# Tuning a minibinder against a CheW-like domain

The target is a bacterial CheW-like domain-containing protein.

Target sequence: MMSDNGEKVFIEMGQRQREESDQDQTEETLSLLTFCIEKDWYCVPSSQVKEVTRIPKITPVPGTPDYILGVAHHSGEILSVIDIKPLIGLDKTILTEKSRLLISTIEDEPAGLLIEIVQDIIEITKGKIETYLSGAGSEQKGYLTGRIQIGEVILGILDLEKLLYLGKKS

Starting binder sequence: NLSDKDVEEAVKFQKEYYLEGRKPGEEISEEEIDKQLEFIAKLLKSKKQLLQFLKIVAPAVEKNPYLKERVEELIKRFEQ

Modelled complex:
């Protein structure tokens, strides 16, 4: 039950946004939880995140795909603990004290995603998002819905359902 | 809430899963299997939790036609 530790990161971001200008409040924004996998930046809409918590006890389930580390009990539910790195072609995550579990609902079932380092929550106008179209060019990865550039940093917006769908097909 | 019959069928499936889901040459003792079955039974206190668990297991048995049919039957039964 470690959800309070994640709250400190969110408070700092909220204070930075008070300097947002006289922009018309009709402009749509999106709140994004940002994180890193190795040296690459990613994000997901905060609305898809039920909770960010410390890594619970994981019970292995033999025979599951490499991206499923096992199951965990959280708040009266059983959820899969999923390692994103094998799904995107990387070696499995090595758990550290910085590791967090991002709890989301995917296909109407709770799932926990292992995150190496959670960074911040940011707010972006939707017009700054470069959305990928289905069947877009070769540079699009199938588990991303789009990207955002902030300064020199490019963040890929993860599509959690597509990410798990690709894992199931392999 | 789970009936005694529901628990018995879930445990039976889990035992078959542990025995038939093993890789060739993989060692797992009977004591370790019993320990895992006991732990899983303690996790499964409701039909909701059983369904959540079965749906997590389903991909692991996708390539075993017998276990695949068994897990699909159990999911369908408990979703009702």
């Amino acid at each position: 039950m470690m959800s309070d530790n994640g709250e400190k990161v969110f408070i700092e971001m909220g204070q930075r946004q008070r300097e947002e200008s006289d922009q018309d409040q009709t402009e749509e924004t999106l709140s994004l939880l940002t994180f890193c996998i190795e040296k690459d930046w990613y994000c997901v809409p905060s609305s898809q995140v039920k909770e960010v918590t410390r890594i619970p006890k994981i019970t292995p389930v033999p025979g599951t795909p490499d991206y499923i580390l096992g199951v965990a009990h959280h708040s009266g539910e059983i959820l899969s603990v999923i390692d994103i790195k094998p799904l995107i072609g990387l070696d499995k995550t090595i758990l550290t004290e910085k590791s967090r579990l991002l709890i989301s609902t995917i296909e109407d079932e709770p799932a926990g995603l292992l995150i190496e380092i959670v960074q911040d929550i940011i707010e972006i106008t939707k017009g700054k998002i470069e959305t990928y179209l289905s069947g877009a060019g070769s540079e699009q990865k199938g588990y991303l819905t789009g990207r955002i550039q902030i300064g020199e940093v490019i963040l890929g917006i993860l599509d959690l359902e597509k990410l798990l769908y690709l894992g199931k097909k392999s | 809430n789970l009936s005694d019959k529901d628990v018995e069928e879930a445990v039976k499936f889990q035992k078959e899963y542990y025995l038939e889901g093993r890789k060739p040459g993989e060692e797992i003792s009977e004591e370790e299997i019993d320990k895992q079955l006991e732990f899983i039974a303690k996790l499964l206190k409701s039909k909701k939790q059983l369904l959540q668990f079965l749906k997590i297991v389903a991909p692991a048995v996708e390539k075993n036609p017998y276990l695949k049919e068994r897990v699909e039957e159990l999911i369908k039964r408990f979703e009702q």

All structures and effects here are computed, not measured, and come from comparing predicted interfaces.

## Trial 1: Gln52→Trp

What happens when a bulky tryptophan enters the binder's third helix? Predicted binding is reduced. Gln52 rests against the target's Glu77 and Ile78 and hydrogen-bonds to the Ile78 backbone, whereas the mutant cannot be placed reliably. The rigid ring probably cannot reproduce the amide's fit. The starting design remains the baseline, the best design so far, on which the next mutation is made.

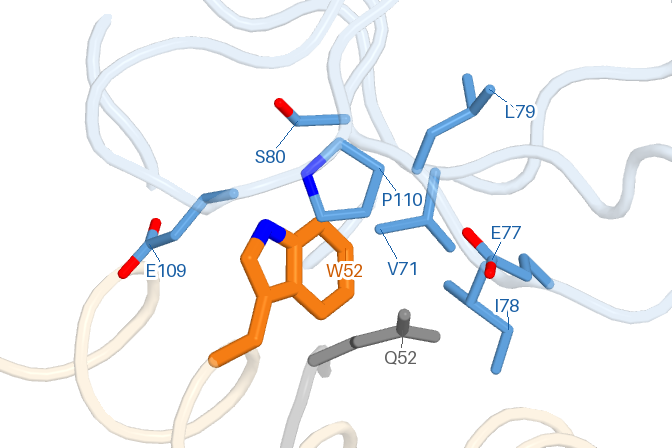
Gln52→Trp, with the old side chain gray, the new one orange, and target residues including Glu77 and Ile78 blue. Only one of the repeated predictions is pictured each time, with dashes for its possible hydrogen bonds; some don't hold up in repeat predictions, and the text doesn't count them.

## Trial 2: Gln49→Met

How does methionine fare one turn earlier in that helix? Predicted affinity rises. Gln49 touches the target's Ile78 and hydrogen-bonds to its Gly76 backbone. Met49 gives up the bond but lies against target residues His73, Gly76, Glu77 and Ile78, suggesting that broader packing by a flexible, nonpolar chain is worth more here. The binder's Phe39 also gains contact with the target's Val71 and Ile78. Met49 joins the baseline.

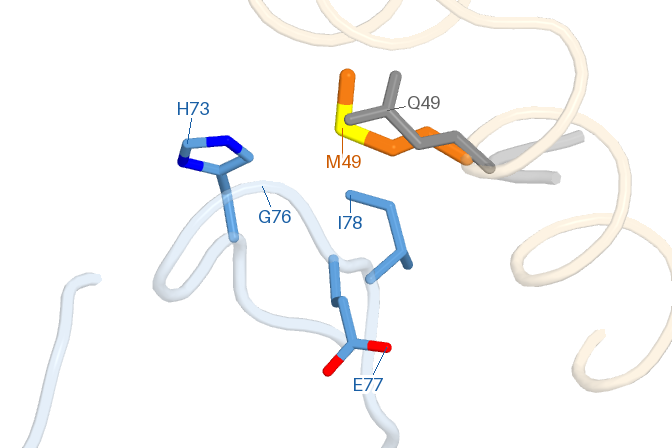
Gln49→Met beside the target's His73, Gly76, Glu77 and Ile78.

## Trial 3: Gln52→Asp

Does a short, acidic side chain suit binder position 52? Predicted affinity falls sharply, and no dependable binding arrangement emerges. Aspartate lacks glutamine's reach and hydrogen-bond donor, and it would bring negative charge near the target's Glu77. Together with tryptophan, it suggests that this site depends on glutamine's particular length and amide. Gln52 stays.

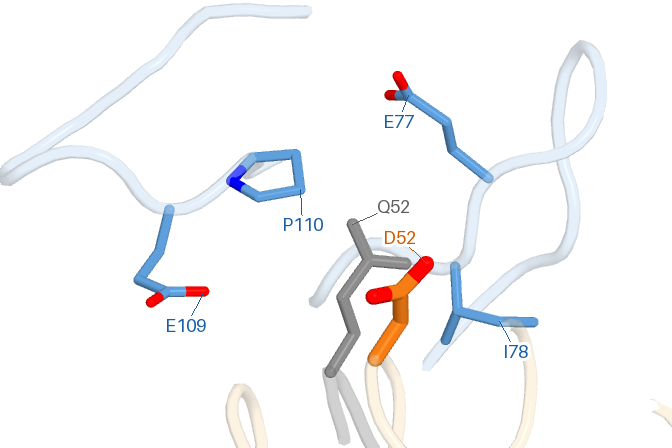
Gln52→Asp with the target's Glu77, Ile78, Glu109 and Pro110.

## Trial 4: Lys48→Arg

What does swapping one positive residue for another do in the third helix? Predicted binding is essentially unchanged. Both form a salt bridge with the target's Glu77, although arginine loses lysine's packing against it. The shared charge seems to matter more than the shape, and the baseline keeps Lys48.

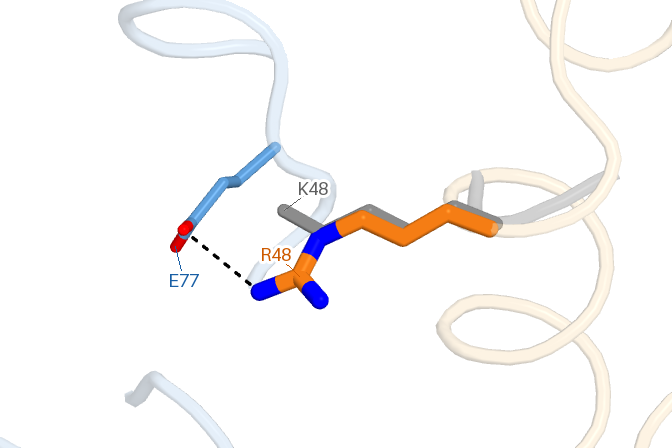
Lys48→Arg next to the target's Glu77.

## Trial 5: Arg22→Tyr

What if tyrosine replaces arginine in the loop after the binder's first helix? Predicted binding is improved. Arg22 has no consistent partner, while Tyr22 grazes the target's Val61, Thr64, Ile68 and Lys92, and the binder docks differently. Such light contacts hardly explain the gain, which may come from the new arrangement as a whole. Tyr22 is carried forward with Met49.

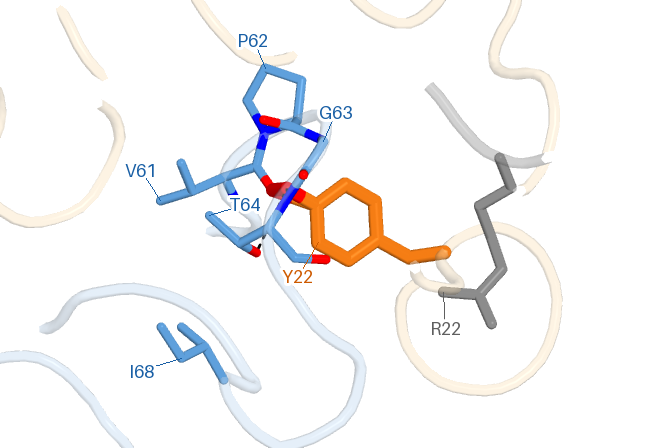
Arg22→Tyr near the target's Val61, Thr64 and Ile68, with the old binder overlaid on the new pose.

## Trial 6: Tyr17→Arg

How does the opposite exchange play out within the first helix? It is expected to hurt binding badly. Tyr17 has no persistent target contact in this baseline, yet the mutant has no trustworthy placement. Direct contacts do not explain this, though the ring may support the binder's own fold. Tyr17 is retained.

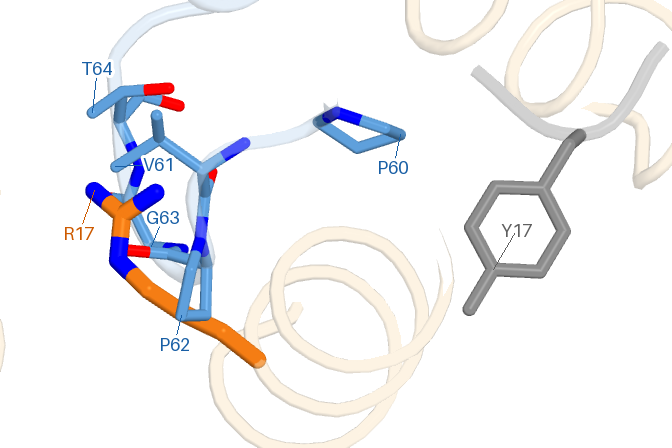
Tyr17→Arg overlaid on the earlier pose, near target residues Pro60 through Thr64.

## Trial 7: Leu67→Ala

What follows from trimming a leucine in the fourth helix? Predicted binding is greatly reduced. Leu67 sits against the target's Pro62, but Ala67 makes no lasting contact and the binder adopts another orientation. A methyl group is probably too small to cover the nonpolar proline ring. The baseline keeps leucine.

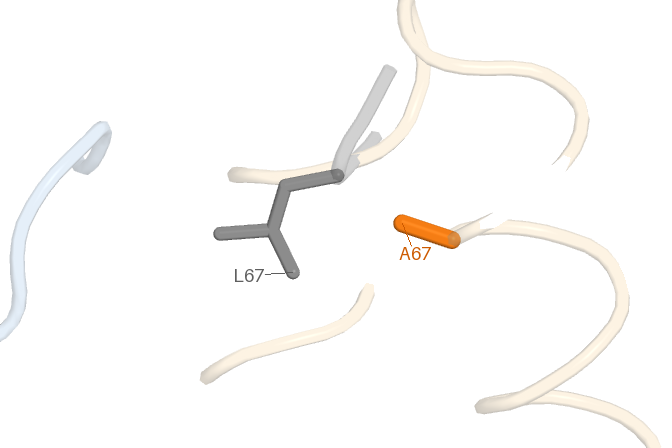
Leu67→Ala, with the old binder overlaid on the new pose and no target residue close enough to draw.

## Trial 8: Gly25→Val

What does adding a branched side chain to the binder's loop do? Predicted affinity rises substantially. Gly25 has no regular partner, whereas Val25 meets the target's Gly63. The binder shifts, bringing its Leu2 onto the target's Pro56, its Phe13 onto Pro60, and its Asp4 into a salt bridge with Arg54. Its Pro24 and Ile40 lose contact with the target's Asp66 and Val61, respectively. Valine may help both by covering exposed backbone and by stiffening the loop. Val25 enters the baseline.

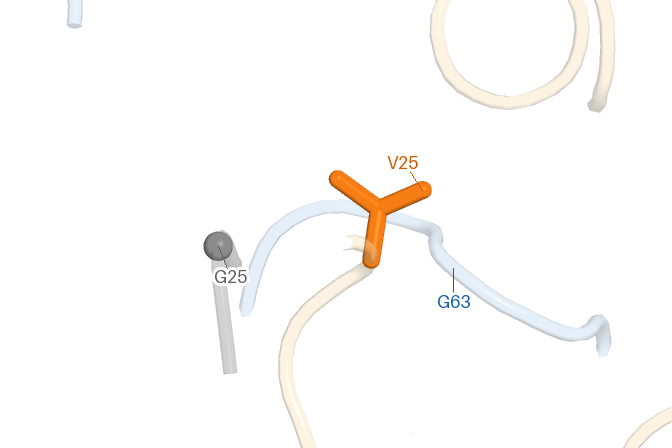
Gly25→Val beside the target's Gly63, with the old binder overlaid on the new pose.

## Trial 9: Tyr17→Arg

Does arginine at position 17 behave differently in the updated baseline? Again, predicted affinity falls steeply. Tyr17 now leans on the target's Pro60, and its replacement leaves the docking uncertain. Aromatic rings pair well with proline, an interaction that a flexible, charged chain probably reproduces poorly. The mutation is dropped.

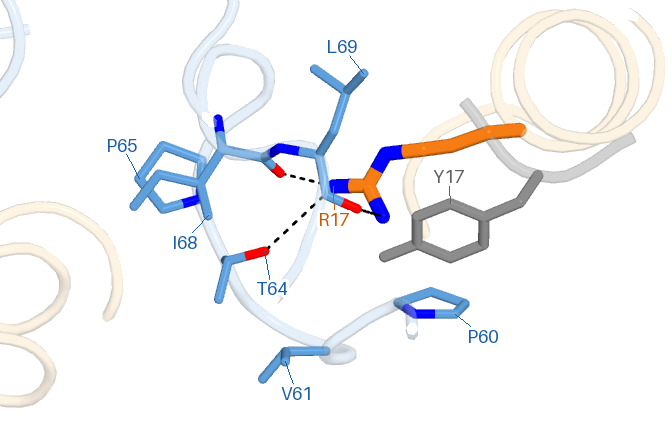
Tyr17→Arg with target residues including Pro60, Val61 and Pro65.

## Trial 10: Leu19→Glu

How does a negative charge near the end of the first helix affect things? It is predicted to diminish binding. Leu19 lies against the target's Lys92 and Ile94, while Glu19 holds neither, despite lysine's opposite charge. The binder's Leu2 and Asp4 also let go of the target's Arg54. A nearby charge does not guarantee a salt bridge, and Leu19 stays.

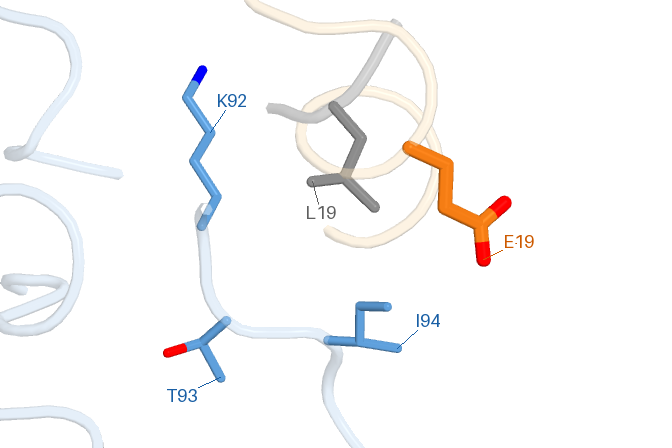
Leu19→Glu near the target's Lys92, Thr93 and Ile94.

## Trial 11: Leu43→Phe

What about a larger hydrophobic residue in the second helix? Predicted binding is much reduced. Leu43 nestles against the target's Ile78, but phenylalanine yields no convincing complex. Since both are nonpolar, the likely problem is fitting a broad, flat ring into leucine's space. The baseline is unaltered.

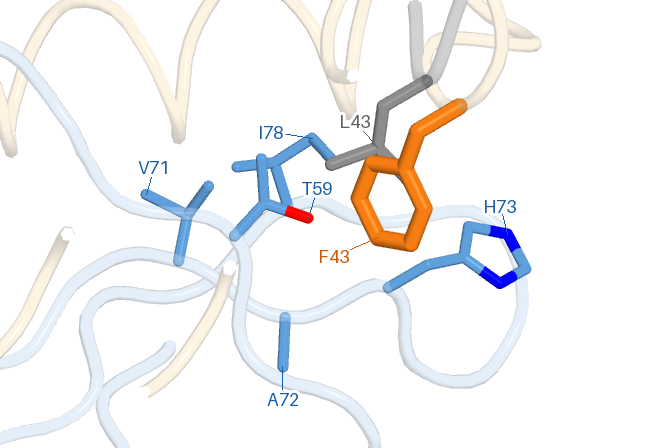
Leu43→Phe overlaid on the earlier pose, near the target's Thr59, Val71, His73 and Ile78.

## Trial 12: Phe13→Leu

And if phenylalanine becomes leucine in the first helix? Predicted affinity falls. Phe13 spans the target's Ile58 and Pro60, while Leu13 reaches only Pro60. The binder shifts and gains some contacts, but its Val11 leaves the target's Leu95 and its Asp4 loses the salt bridge. The ring's breadth appears useful here, so Phe13 remains.

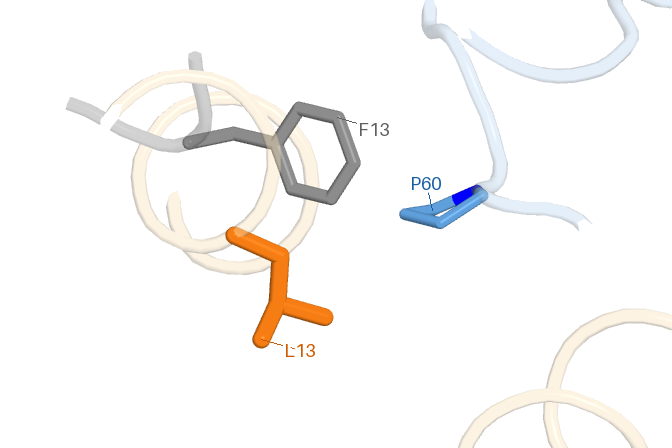
Phe13→Leu beside the target's Pro60, with the old binder overlaid on the new pose.

## Trial 13: Tyr18→Asn

Can a small amide stand in for tyrosine at position 18 of the same helix? This mutation is expected to hurt binding severely. Tyr18 fits against the target's Asp66, Leu69, Asp83 and Lys92. It hydrogen-bonds to Asp83 and the Asp66 backbone, and its own backbone bonds to Lys92. Asn18 sustains none of this as the binder shifts, probably because it offers neither the reach nor the ring surface. Tyr18 is kept.

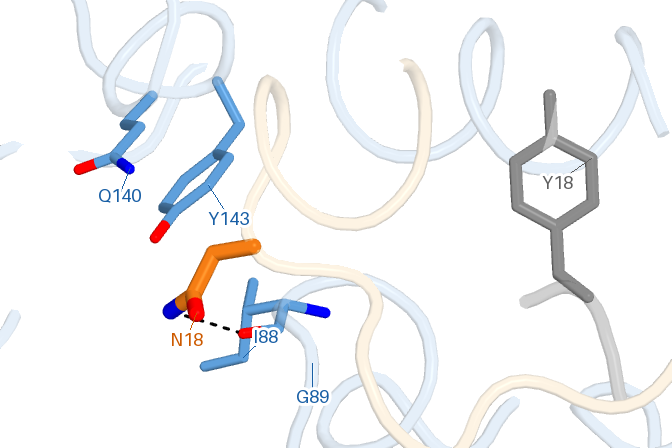
Tyr18→Asn with the target's Ile88, Gly89, Gln140 and Tyr143, the old binder overlaid on the new pose.

## Trial 14: Leu19→Gln

What does a neutral polar residue do at binder position 19? Predicted binding stays about level. Gln19 only brushes the target's Lys92, Thr93 and Ile94, replacing leucine's firmer contact, while the binder's Ala10 picks up the target's Ile55. This suggests that glutamate's penalty comes from its charge more than from lost packing. Leu19 remains in the baseline.

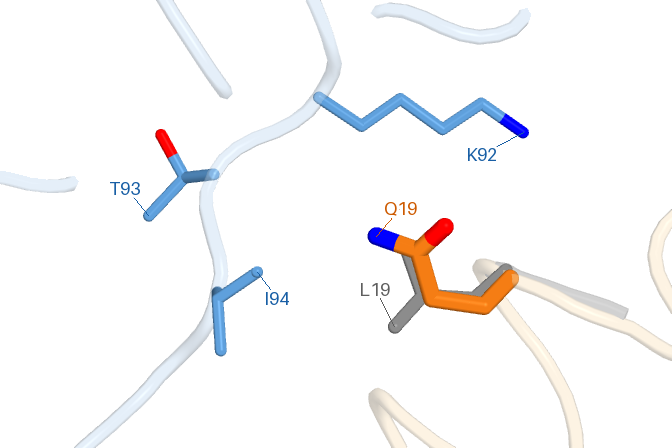
Leu19→Gln near the target's Lys92, Thr93 and Ile94.

## Trial 15: Tyr22→Lys

How does lysine perform at loop position 22? Predicted affinity drops a long way. In this baseline, Tyr22 lies over the target's Pro65 and Asp66 and hydrogen-bonds to the backbones of Thr64 and Asp66. Lys22 finds no stable partner, and the binder's Tyr18 also loses its bond to Asp66. The two tyrosines may work together, and Tyr22 stays.

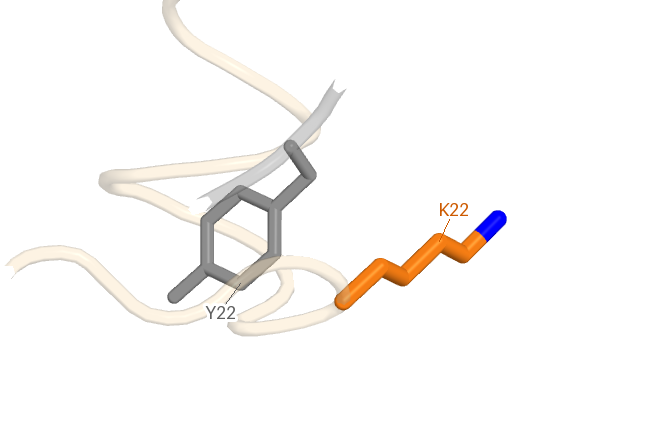
Tyr22→Lys, with the old binder overlaid on the new pose and no target residue within drawing range.

## Trial 16: Tyr22→Asp

Does a negative charge there give another answer? Predicted binding is again strongly reduced, this time without a reliable docking position. Aspartate is probably too short to reach tyrosine's backbone partners and may repel the target's Asp66. Arginine, lysine and aspartate all trail tyrosine, pointing to a preference for its ring and hydroxyl over either charge. The baseline stands.

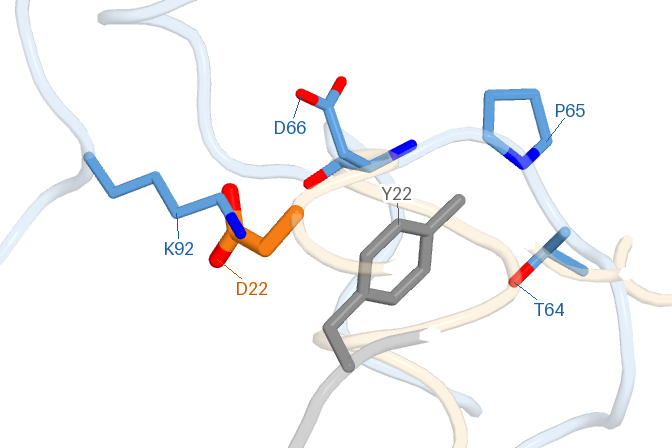
Tyr22→Asp overlaid on the earlier pose, with the target's Thr64, Pro65, Asp66 and Lys92.

## Trial 17: Val25→His

What does histidine bring to loop position 25? It is predicted to diminish binding greatly. Where Val25 touches only the target's Gly63, His25 also meets Thr64 and hydrogen-bonds to the Gly63 backbone. However, the binder's Leu2 loses the target's Arg54 and Pro56, and its Asp4 salt bridge disappears. The larger ring may gain local contacts at the expense of distant ones. Val25 is retained.

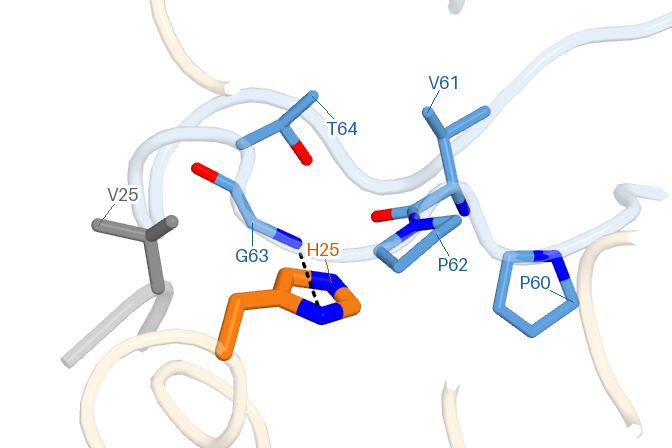
Val25→His near target residues Pro60 through Thr64, with the old binder overlaid on the new pose.

## What this target wants from a binder

The best design overall is Arg22→Tyr + Gly25→Val + Gln49→Met, with a confidently modelled interface and predicted binding much improved over the start.

Final binder sequence: NLSDKDVEEAVKFQKEYYLEGYKPVEEISEEEIDKQLEFIAKLLKSKKMLLQFLKIVAPAVEKNPYLKERVEELIKRFEQ

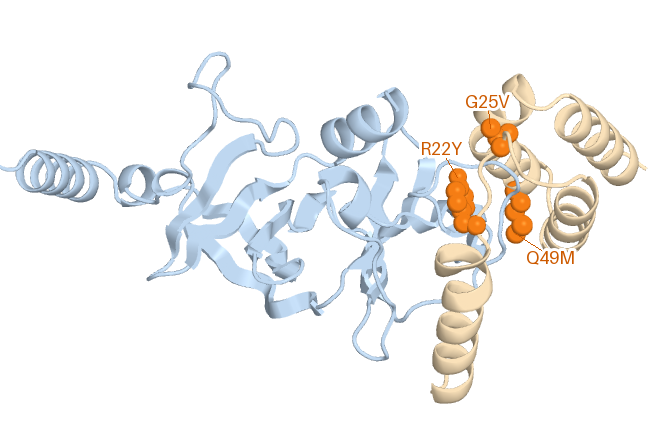
The final complex, with the target pale blue, the binder pale orange, and the side chains changed from the start as orange spheres.

The predictions favor aromatic residues along the binder's first helix and following loop. Phe13 and Tyr17 cover the target's Pro60, while Tyr18 and Tyr22 combine ring packing with hydrogen bonds around its Thr64, Asp66 and Asp83. Nearby, a compact Val25 suits the target's Gly63, and Leu67 supplies the reach to meet its Pro62.

Around the target's Glu77 and Ile78, they favor leucine at binder position 43, a positive charge at 48, flexible methionine at 49, and glutamine at 52 to bond with the backbone. Elsewhere, position 19 accepts leucine or neutral glutamine.

The predictions disfavor charged replacements at binder positions 17 and 22, acids at 19 and 52, smaller side chains at 13, 18 and 67, and bulky rings at 25, 43 and 52.